Supplementary Note: Stepwise Mutation of a Minibinder Against a Nucleoside 2-Deoxyribosyltransferase

The target was a nucleoside 2-deoxyribosyltransferase from Bacteria candidate phyla, possibly one domain of the full protein. Enzymes of this family exchange the base attached to a 2'-deoxyribose sugar.

Target sequence: MKIFISHKFRGADKADLRIKLGEISFILEKNGHQTILYFRDKENWQTRNFPPGKVIKEAFKEIRKCDAVLALIDHRETSEGMLLEIGYAKALDKKIILLISKNLPSPTLEAIADKVLKFSNLKDFDKKLKNYGN

The site lay mainly on target helices. I19, G22, F26 and I27 gave it a largely nonpolar strip, and charged residues surrounded that strip: K14, R18, K30 and R40 were basic, while D16, E23 and E29 were acidic. A nearby loop added N44, W45 and Q46.

The binder was a 93-residue minibinder that met this site with two helices, helix 1 and helix 4.

Starting binder sequence: SLELAAKLLKKLIEKIGGNKDKIISVARKISAKAGDNPKAQKITDDHIAKVKSIGDGEVGEDQAIDALIMFVFKVVYISDEQYEIVESVVESV

A model of the two together, with the target as the first chain:
């Protein structure tokens, strides 16, 4: 599948974020998927000063090209951008995959997702993805 | 383990940044210590070729760092022995 990776950008440490998202991208790709990590692949982490409306419109453009959206839920705080991306993908009948920390239940997102992968660490994600057959 | 590799990557990036020559040097040191390991050799060769194709400047440095991240995860995923080699090289830089 071609998978758009949706994640919280604002308030995240750039170095920690790019390493974590790189690991998720690696795990997906070694299991035969193609990944789009918008800020890495389309903006080279250079979007600090972009107007908010431009970023979300470009993300929507990339989501239209994908088969699925994988949303990383690893923070308590709600991300407006992630919610818009998930909602847009759902309206287009794209597959919604939640990669969600065990300590951060999100009942509404879990109810609308096609797949929910709960994790304590990304080794859990790798194992669950192999068993999932996707 | 991939979790421990993420910590090593943070240290490595702090030491060498997006400097293409240093990134290639690290990859060659890891490959040399791996010895006759065809998977590690192929991952290393592909990585070095990719880094050489990357341009200079701030965009190029970010692309080189992202390539380095993927390289390390690919290598440490091979085995615990490859993780230990990466750790040794990172500490020596």
């Amino acid at each position: 599948m071609k998978i758009f990776i949706s994640h919280k950008f604002r308030g995240a440490d750039k170095a920690d974020l790019r390493i974590k998202l790189g690991e998720i991208s690696f795990i997906l790709e070694k299991n035969g998927h193609q990944t789009i990590l918008y800020f890495r692949d389309k903006e080279n982490w250079q979007t600090r000063n972009f107007p908010p409306g431009k970023v979300i419109k470009e993300a929507f453009k990339e989501i239209r090209k994908c088969d699925a959206v994988l949303a990383l839920i690893d923070h308590r705080e709600t991300s407006e951008g992630m919610l818009l991306e998930i909602g847009y993908a759902k309206a287009l009948d794209k597959k919604i995959i939640l990669l969600i920390s065990k300590n951060l239940p999100s009942p509404t997102l879990e109810a609308i997702a096609d797949k929910v992968l709960k994790f304590s660490n990304l080794k859990d994600f790798d194992k669950k993805l192999k068993n999932y057959g996707n | 383990s991939l979790e421990l590799a993420a910590k090593l990557l943070k240290k490595l990036i702090e030491k060498i940044g997006g400097n293409k020559d240093k990134i290639i040097s690290v990859a060659r040191k890891i490959s040399a210590k791996a010895g006759d390991n065809p998977k590690a050799q192929k991952i290393t060769d592909d990585h070095i070729a990719k880094v050489k194709s990357i341009g200079d400047g701030e965009v190029g440095e970010d692309q080189a760092i992202d390539a380095l991240i993927m390289f390390v995860f690919k290598v440490v995923y091979i085995s615990d022995e490859q993780y230990e080699i990466v750790e040794s090289v990172v500490e020596s830089v």

In the starting model, L2, L9 and I13 of binder helix 1 lay against the target's nonpolar strip, and K10 paired with the target's D16. On binder helix 4, D62 and D66 faced the target's R18, I69, M70 and F73 covered the strip, and K74 and Y77 sat by F26. Both the structures and the judgments of binding below were computed, from predicted complexes and the scores of their interfaces; nothing was measured. Each variant was compared with the baseline, meaning the best design up to that point.

Variant 1. Under D62E+D66V, predicted affinity for the target went down by a large margin, and the baseline was kept. Both positions are on binder helix 4. D62 had formed salt bridges with the target's K14 and R18, and D66 had paired with R18 while also contacting R40 and W45. In the variant the binder settled elsewhere, with E62 near T78 and T108 and V66 against I112. Valine cannot pair with R18, which may have helped release the original site, but the two mutations were not separated here.

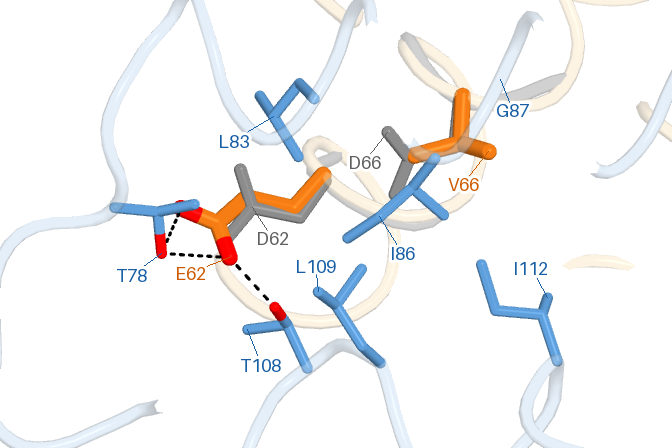
Close-up of D62E and D66V with the old binder laid onto the new pose; old side chains are gray, new ones orange, and target residues, including T78, T108 and I112, blue. Throughout, dashed lines are the polar contacts of just the one model drawn; the description keeps to bonds found in a majority of the models.

Variant 2. In silico, D62Q+I69Y was expected to lower affinity for the target greatly, so the baseline did not change. D62 carried the charge facing the target's K14 and R18, and I69, one of the nonpolar residues of helix 4, lay against R18 and I19. The model could not place the variant with any confidence, so it offered no new contacts to interpret. Glutamine has no charge to offer R18 and tyrosine is much larger than isoleucine; either change could have contributed.

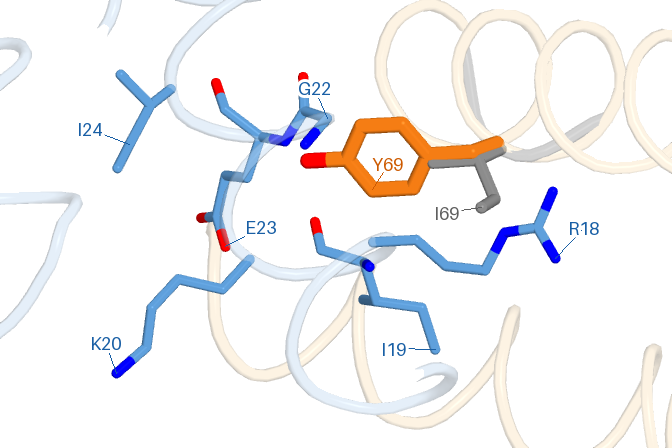
Close-up of I69Y, with the variant laid onto the earlier design's pose, near target residues R18, I19, G22 and E23.

Variant 3. Checked in silico, L9E looked like a severe binder downgrade, and it was not carried forward. L9 sat on binder helix 1 with its side chain against the target's I19. With glutamate there, the predicted complex lost its reliable placement altogether. The likely reason is that a charged side chain is a poor partner for a nonpolar isoleucine. As a single mutation, this variant tied the loss directly to position 9.

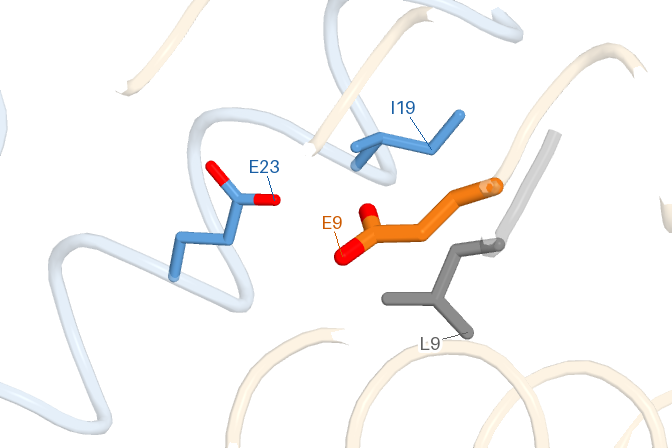
Close-up of L9E beside target residues I19 and E23.

Variant 4. Under M70F, affinity for the target was predicted to go down, by a clear but not extreme amount, and the baseline stayed in place. M70, on binder helix 4, had rested on the target's G22 and F26. Phenylalanine kept F26, gave up G22 and reached S25 and E29 instead. Contact was therefore rearranged more than lost, and the list of contacts does not fully explain the result. The larger, stiffer aromatic ring may simply have suited this spot less well than methionine.

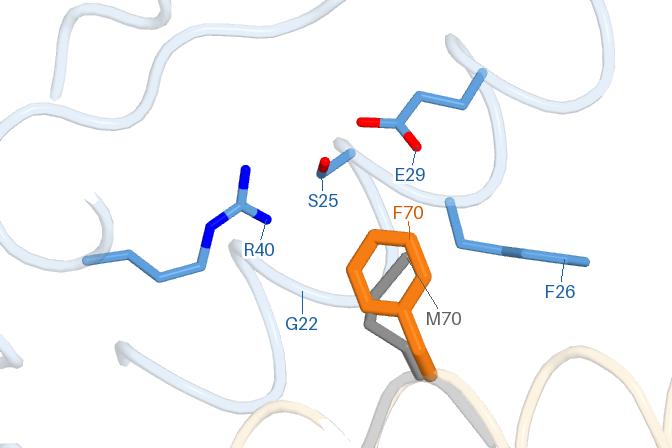
Close-up of M70F near target residues G22, S25, F26 and E29.

Variant 5. In silico, K74R+Y77D was expected to raise affinity for the target, and the pair became the new baseline. These positions are on binder helix 4, beside the target's F26. K74 had only touched F26; R74 kept that contact and added a salt bridge with E29. Y77 had touched F26 and K30 and hydrogen-bonded to K30; D77 kept both contacts and formed a salt bridge with K30. Each new side chain thus faced an opposite charge, a plausible source of the gain, though the variant could not say how much each contributed.

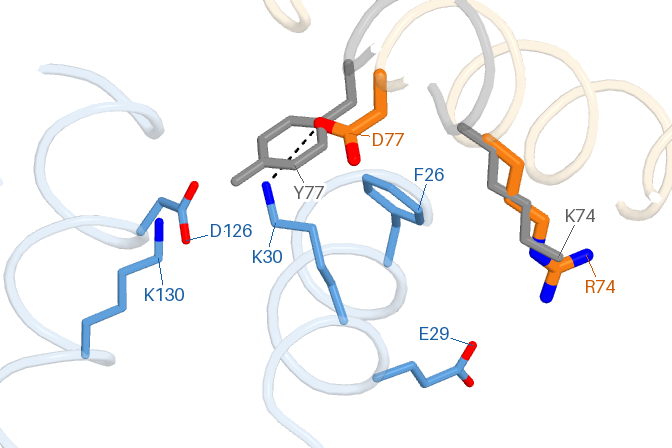
Close-up of K74R and Y77D near target residues F26, E29, K30, D126 and K130.

Variant 6. Checked in silico, F73N+D77L looked like a binder downgrade, and a large one, so the baseline was retained. On helix 4, F73 filled the space against the target's G22, E23 and F26, while D77 held its recently gained salt bridge with K30. The model found no trustworthy placement for the variant. Asparagine is smaller and more polar than phenylalanine, and leucine cannot pair with lysine, so both mutations removed something suited to the site. Their separate effects remained unknown.

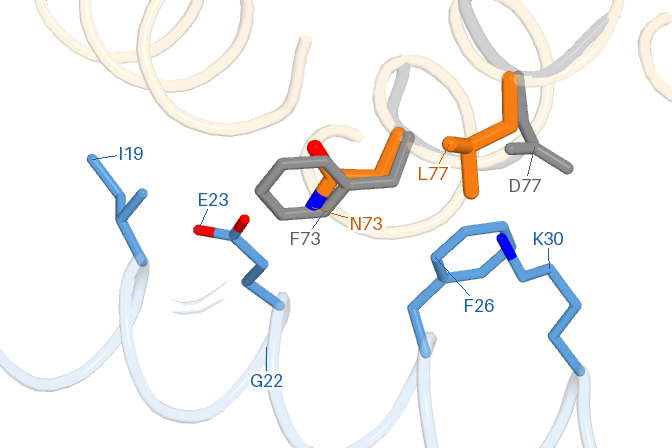
Close-up of F73N and D77L, with the variant laid onto the earlier design's pose, near target residues I19, G22, E23, F26 and K30.

Variant 7. Under D62Y+F73R, predicted affinity for the target fell sharply, and the baseline was unchanged. In the baseline, D62 formed a salt bridge with the target's R18, accepted contact from Q46 through a hydrogen bond, and also bonded to R18 through its own backbone. F73 again covered G22, E23 and F26. Once more no dependable pose emerged. The variant removed an acidic group facing R18 and put a charge where an aromatic ring had met F26, and the result did not separate the two.

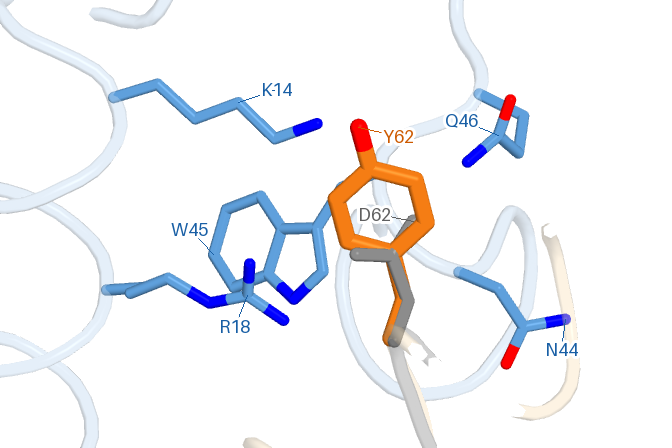
Close-up of D62Y, with the variant laid onto the earlier design's pose, near target residues K14, R18, N44, W45 and Q46.

Variant 8. In silico, D62E was expected to raise affinity for the target, and it was adopted as the new baseline. The acidic charge stayed, on a side chain one carbon longer. E62 paired with both K14 and R18 of the target, where D62 had paired with R18 alone, and it lay against N44 and W45. The backbone hydrogen bond to R18 persisted, while the bond to Q46 was lost. The longer reach probably explains the gain. The same mutation had failed beside D66V in variant 1, which casts suspicion on D66V, although the rest of the binder differed then.

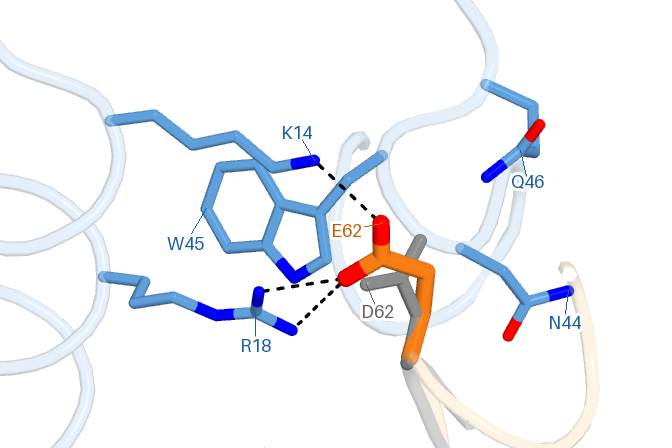
Close-up of D62E near target residues K14, R18, N44, W45 and Q46.

Variant 9. Checked in silico, A6N+E62R looked like a binder downgrade of large size, and it was set aside. On helix 1, A6 had made only slight contact with the target's I19 and E23; N6 touched I19 more fully and hydrogen-bonded to E23. On helix 4, R62 lost the salt bridges with K14 and R18, keeping only the backbone bond to R18 and contact with Q46. Placing a positive charge among the target's positive charges is the likelier cause, though A6N was not tested alone.

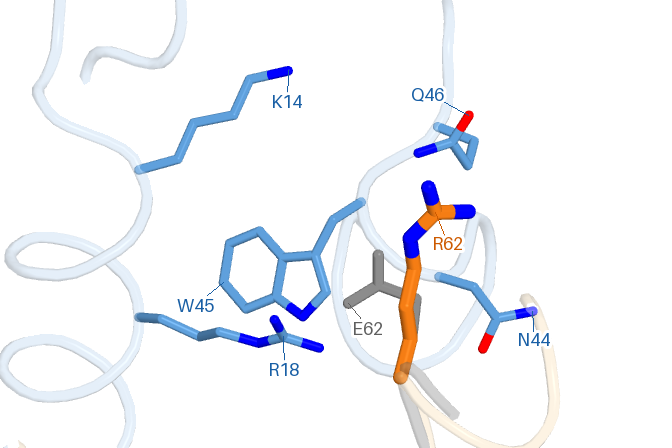
Close-up of E62R near target residues K14, R18, N44, W45 and Q46.

Variant 10. Under E3H+R74L, predicted affinity for the target held steady, and the baseline was kept. E3, near the start of helix 1, had made only light contact with the target. H3 hydrogen-bonded to E23 and D126 and lay against L122 and K123. On helix 4, L74 still covered F26 but could not pair with E29, and L2 lost its contact with E23. Gains and losses may have cancelled, or neither may have mattered much; the pair could not distinguish these cases.

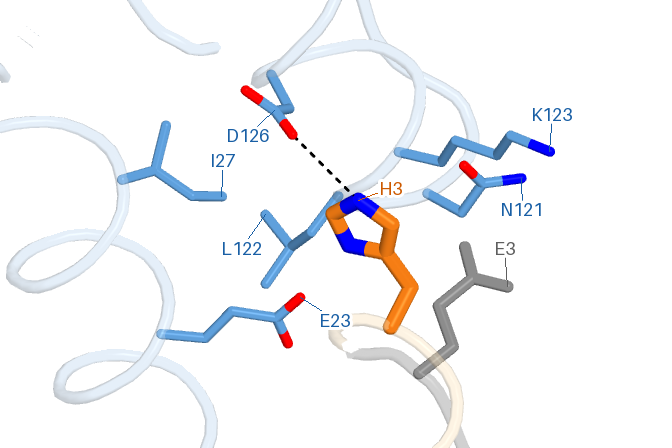
Close-up of E3H near target residues E23, I27, N121, L122, K123 and D126.

Variant 11. In silico, E3R+E62D was expected to lower affinity for the target, a plain loss that left the baseline as it was. R3 made only a light contact with the target's E23, and E3's faint contacts with N121, L122 and K123 disappeared. D62 still paired with K14 and R18 and regained its bond to Q46, but no longer lay against N44 and W45. E62D simply undid the mutation that had helped in variant 8, so the shorter side chain could account for at least part of the loss.

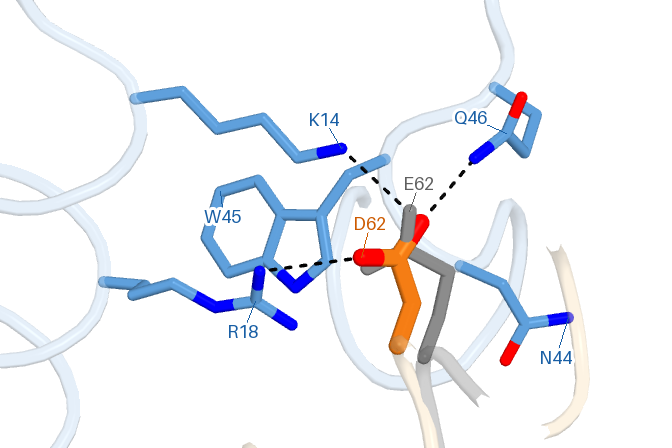
Close-up of E62D near target residues K14, R18, N44, W45 and Q46.

Variant 12. Checked in silico, I65Y+R74L looked like a major binder downgrade, so the baseline stood. I65, on helix 4, had lain against the target's R18, and Y65 did the same. L74 kept F26 and lost the salt bridge with E29. These contacts do not explain so large a drop. Since R74L had been tolerated beside E3H in variant 10, suspicion falls on I65Y, perhaps because tyrosine is bulkier, but the pair did not prove it.

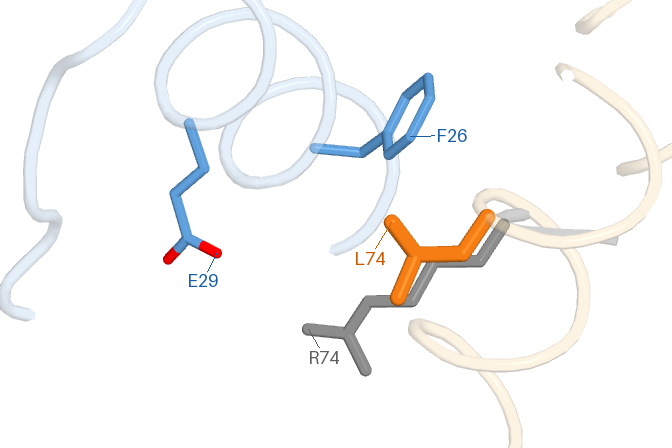
Close-up of R74L near target residues F26 and E29.

Variant 13. Under E3Y+M70N, affinity for the target was predicted to drop steeply, and the baseline was not replaced. Y3 made only light contact with the target's E23. On helix 4, N70 lost G22 and scarcely reached F26, which M70 had covered. Elsewhere, Q63 lost contact with N44, and R74 lost its salt bridge with E29. A short polar side chain is a weak substitute for methionine beside F26, so M70N is the likelier cause, with E3Y's share unresolved.

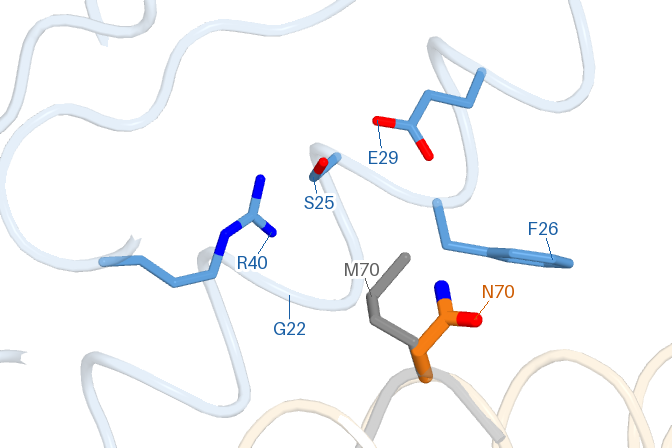
Close-up of M70N near target residues G22, S25, F26, E29 and R40.

Variant 14. In silico, R74K was not expected to alter affinity for the target, and the baseline carried on unchanged. The mutation restored the lysine of the starting design at this helix 4 position. K74 still lay against the target's F26 but formed no salt bridge with E29. Because this was a single mutation, it suggested that the bridge to E29 added little in this context, and that contact with F26 could be supplied by either side chain.

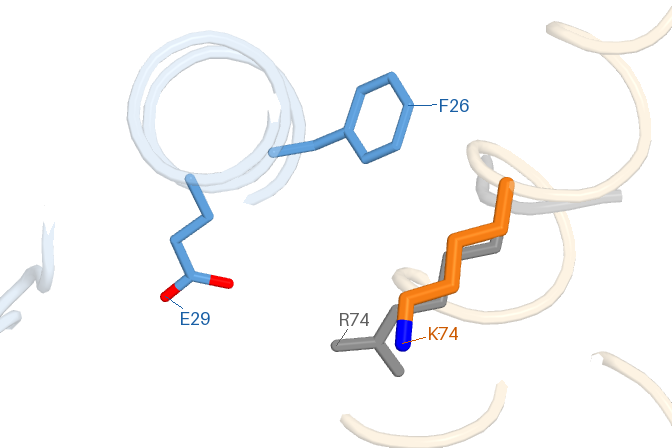
Close-up of R74K near target residues F26 and E29.

Variant 15. Checked in silico, K10R looked like a wash, and the baseline was retained. K10, on helix 1, had paired with the target's D16. R10 paired with both D13 and D16 and also touched A15 and I19. The extra contacts brought no predicted benefit, and the contacts themselves do not show why. Both side chains are positively charged, and that shared feature may be what this acidic corner of the target mainly required.

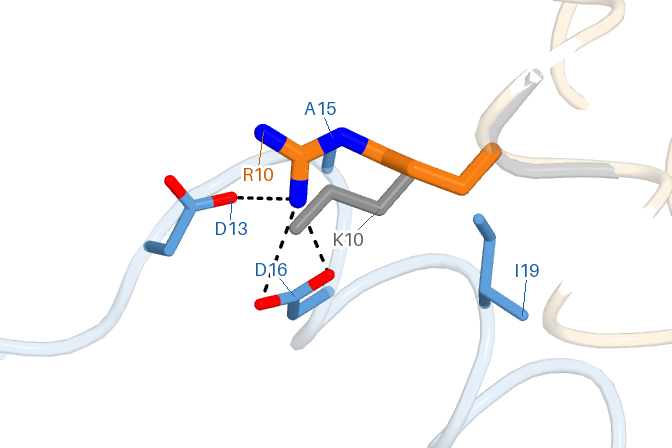
Close-up of K10R near target residues D13, A15, D16 and I19.

Variant 16. Under A6S+I65S, predicted affinity for the target went down plainly, and the baseline remained. S6, on helix 1, gained a hydrogen bond to the target's E23. On helix 4, S65 exchanged I65's nonpolar contact with R18 for a hydrogen bond to the same residue, and neighboring E62 lost its contacts with N44 and W45. The new polar bonds evidently did not compensate. The smaller serine at position 65 may have loosened this region, though A6S was changed at the same time.

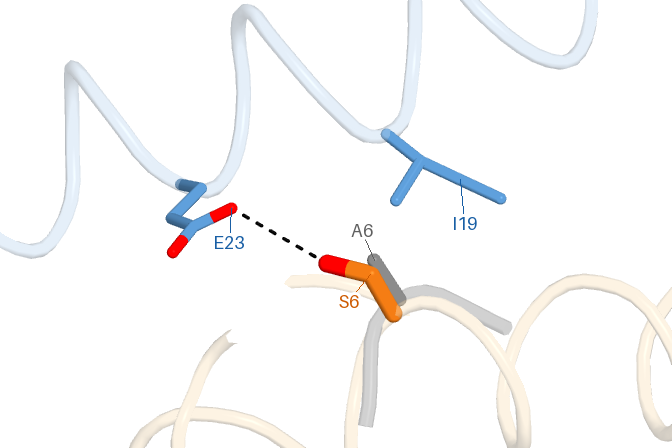
Close-up of A6S near target residues I19 and E23.

Variant 17. In silico, E58Y+R74N was expected to lower affinity for the target by a clear amount, and it was not kept. On helix 4, E58 had touched Q46; Y58 kept that contact and added a hydrogen bond to K14. N74 stayed against F26 but lost the salt bridge with E29, a loss that had cost nothing in variant 14. E62 also lost W45, and Q63 lost N44. The larger tyrosine may have disturbed these neighbors, but the pair left the cause open.

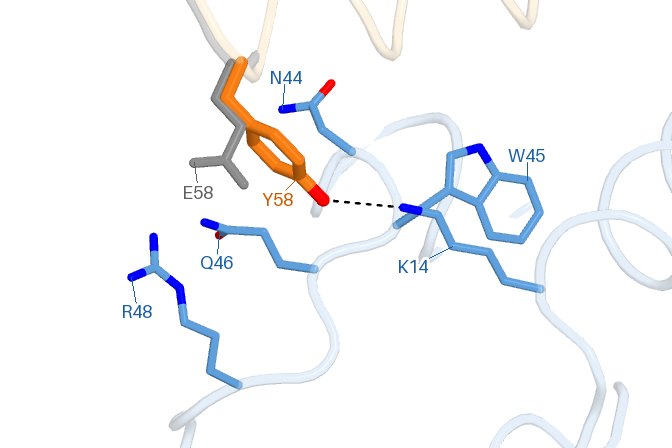
Close-up of E58Y near target residues K14, N44, W45, Q46 and R48.

Variant 18. Checked in silico, F73E looked like a drastic binder downgrade, and the baseline was left in place. F73 had covered the target's G22, E23 and F26 from the middle of helix 4. With glutamate there, the model again failed to settle on a credible complex. A negative charge is badly suited to F26 and to the acidic E23. This single mutation showed that altering position 73 was enough for a predicted collapse, in keeping with variants 6 and 7.

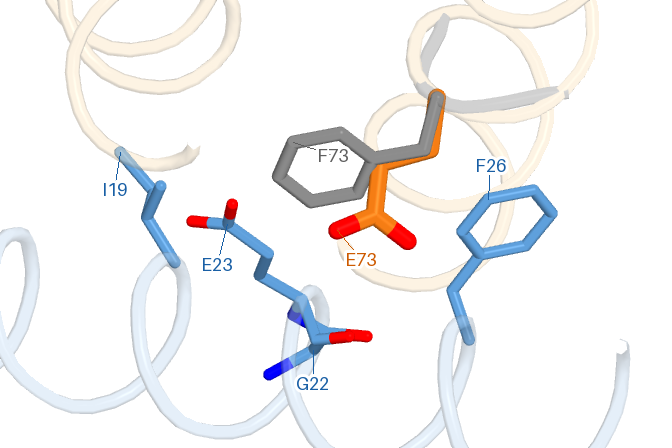
Close-up of F73E, with the variant laid onto the earlier design's pose, near target residues I19, G22, E23 and F26.

The best design overall was the baseline set by variant 8, which carried D62E, K74R and Y77D relative to the start. Its predicted affinity was far better than that of the starting design, and its modelled interface was confident.

Final binder sequence: SLELAAKLLKKLIEKIGGNKDKIISVARKISAKAGDNPKAQKITDDHIAKVKSIGDGEVGEEQAIDALIMFVFRVVDISDEQYEIVESVVESV

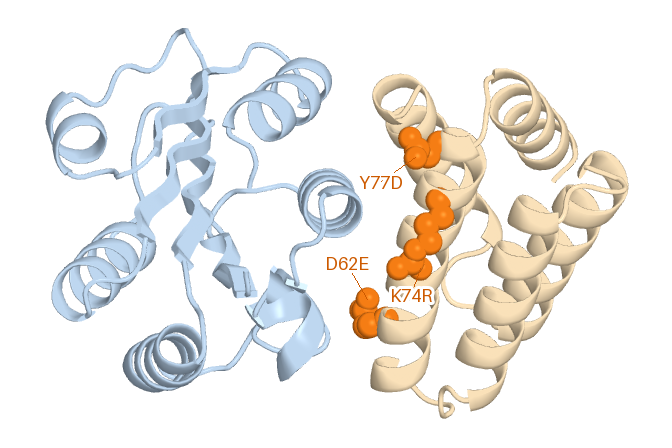
The whole final complex, with the target in pale blue, the binder in pale orange, and the side chains that differ from the start as orange spheres.

What this target wants from a binder. The predictions favored a nonpolar core bordered by charges that complement the target's. At the core, position 73 needed a large aromatic side chain against G22, E23 and F26, and position 9 needed a nonpolar one against I19; charged replacements at either were predicted to be ruinous. Methionine was the best residue tried at position 70, where phenylalanine was worse and asparagine, tested with E3Y, much worse. Isoleucine was likewise best at positions 65 and 69, although its replacements there were tested only in pairs.

Around the core, position 62 favored an acidic side chain facing K14 and R18, with glutamate predicted to be better than aspartate. Neutral or positive replacements accompanied large losses, always alongside a second mutation. D66 also faced R18 and is best left acidic, with the caution that D66V was tried only once, in a pair. Position 10 accepted either lysine or arginine opposite D16. An aspartate at position 77, facing K30, belonged to a favorable pair, but its own share was never isolated.

Position 74 was more forgiving: lysine matched arginine, so a salt bridge with E29 seems optional. Above all, the predictions advise against putting charge into the nonpolar core or positive charge beside K14 and R18. They also caution against counting contacts, since several variants gained hydrogen bonds with no predicted improvement.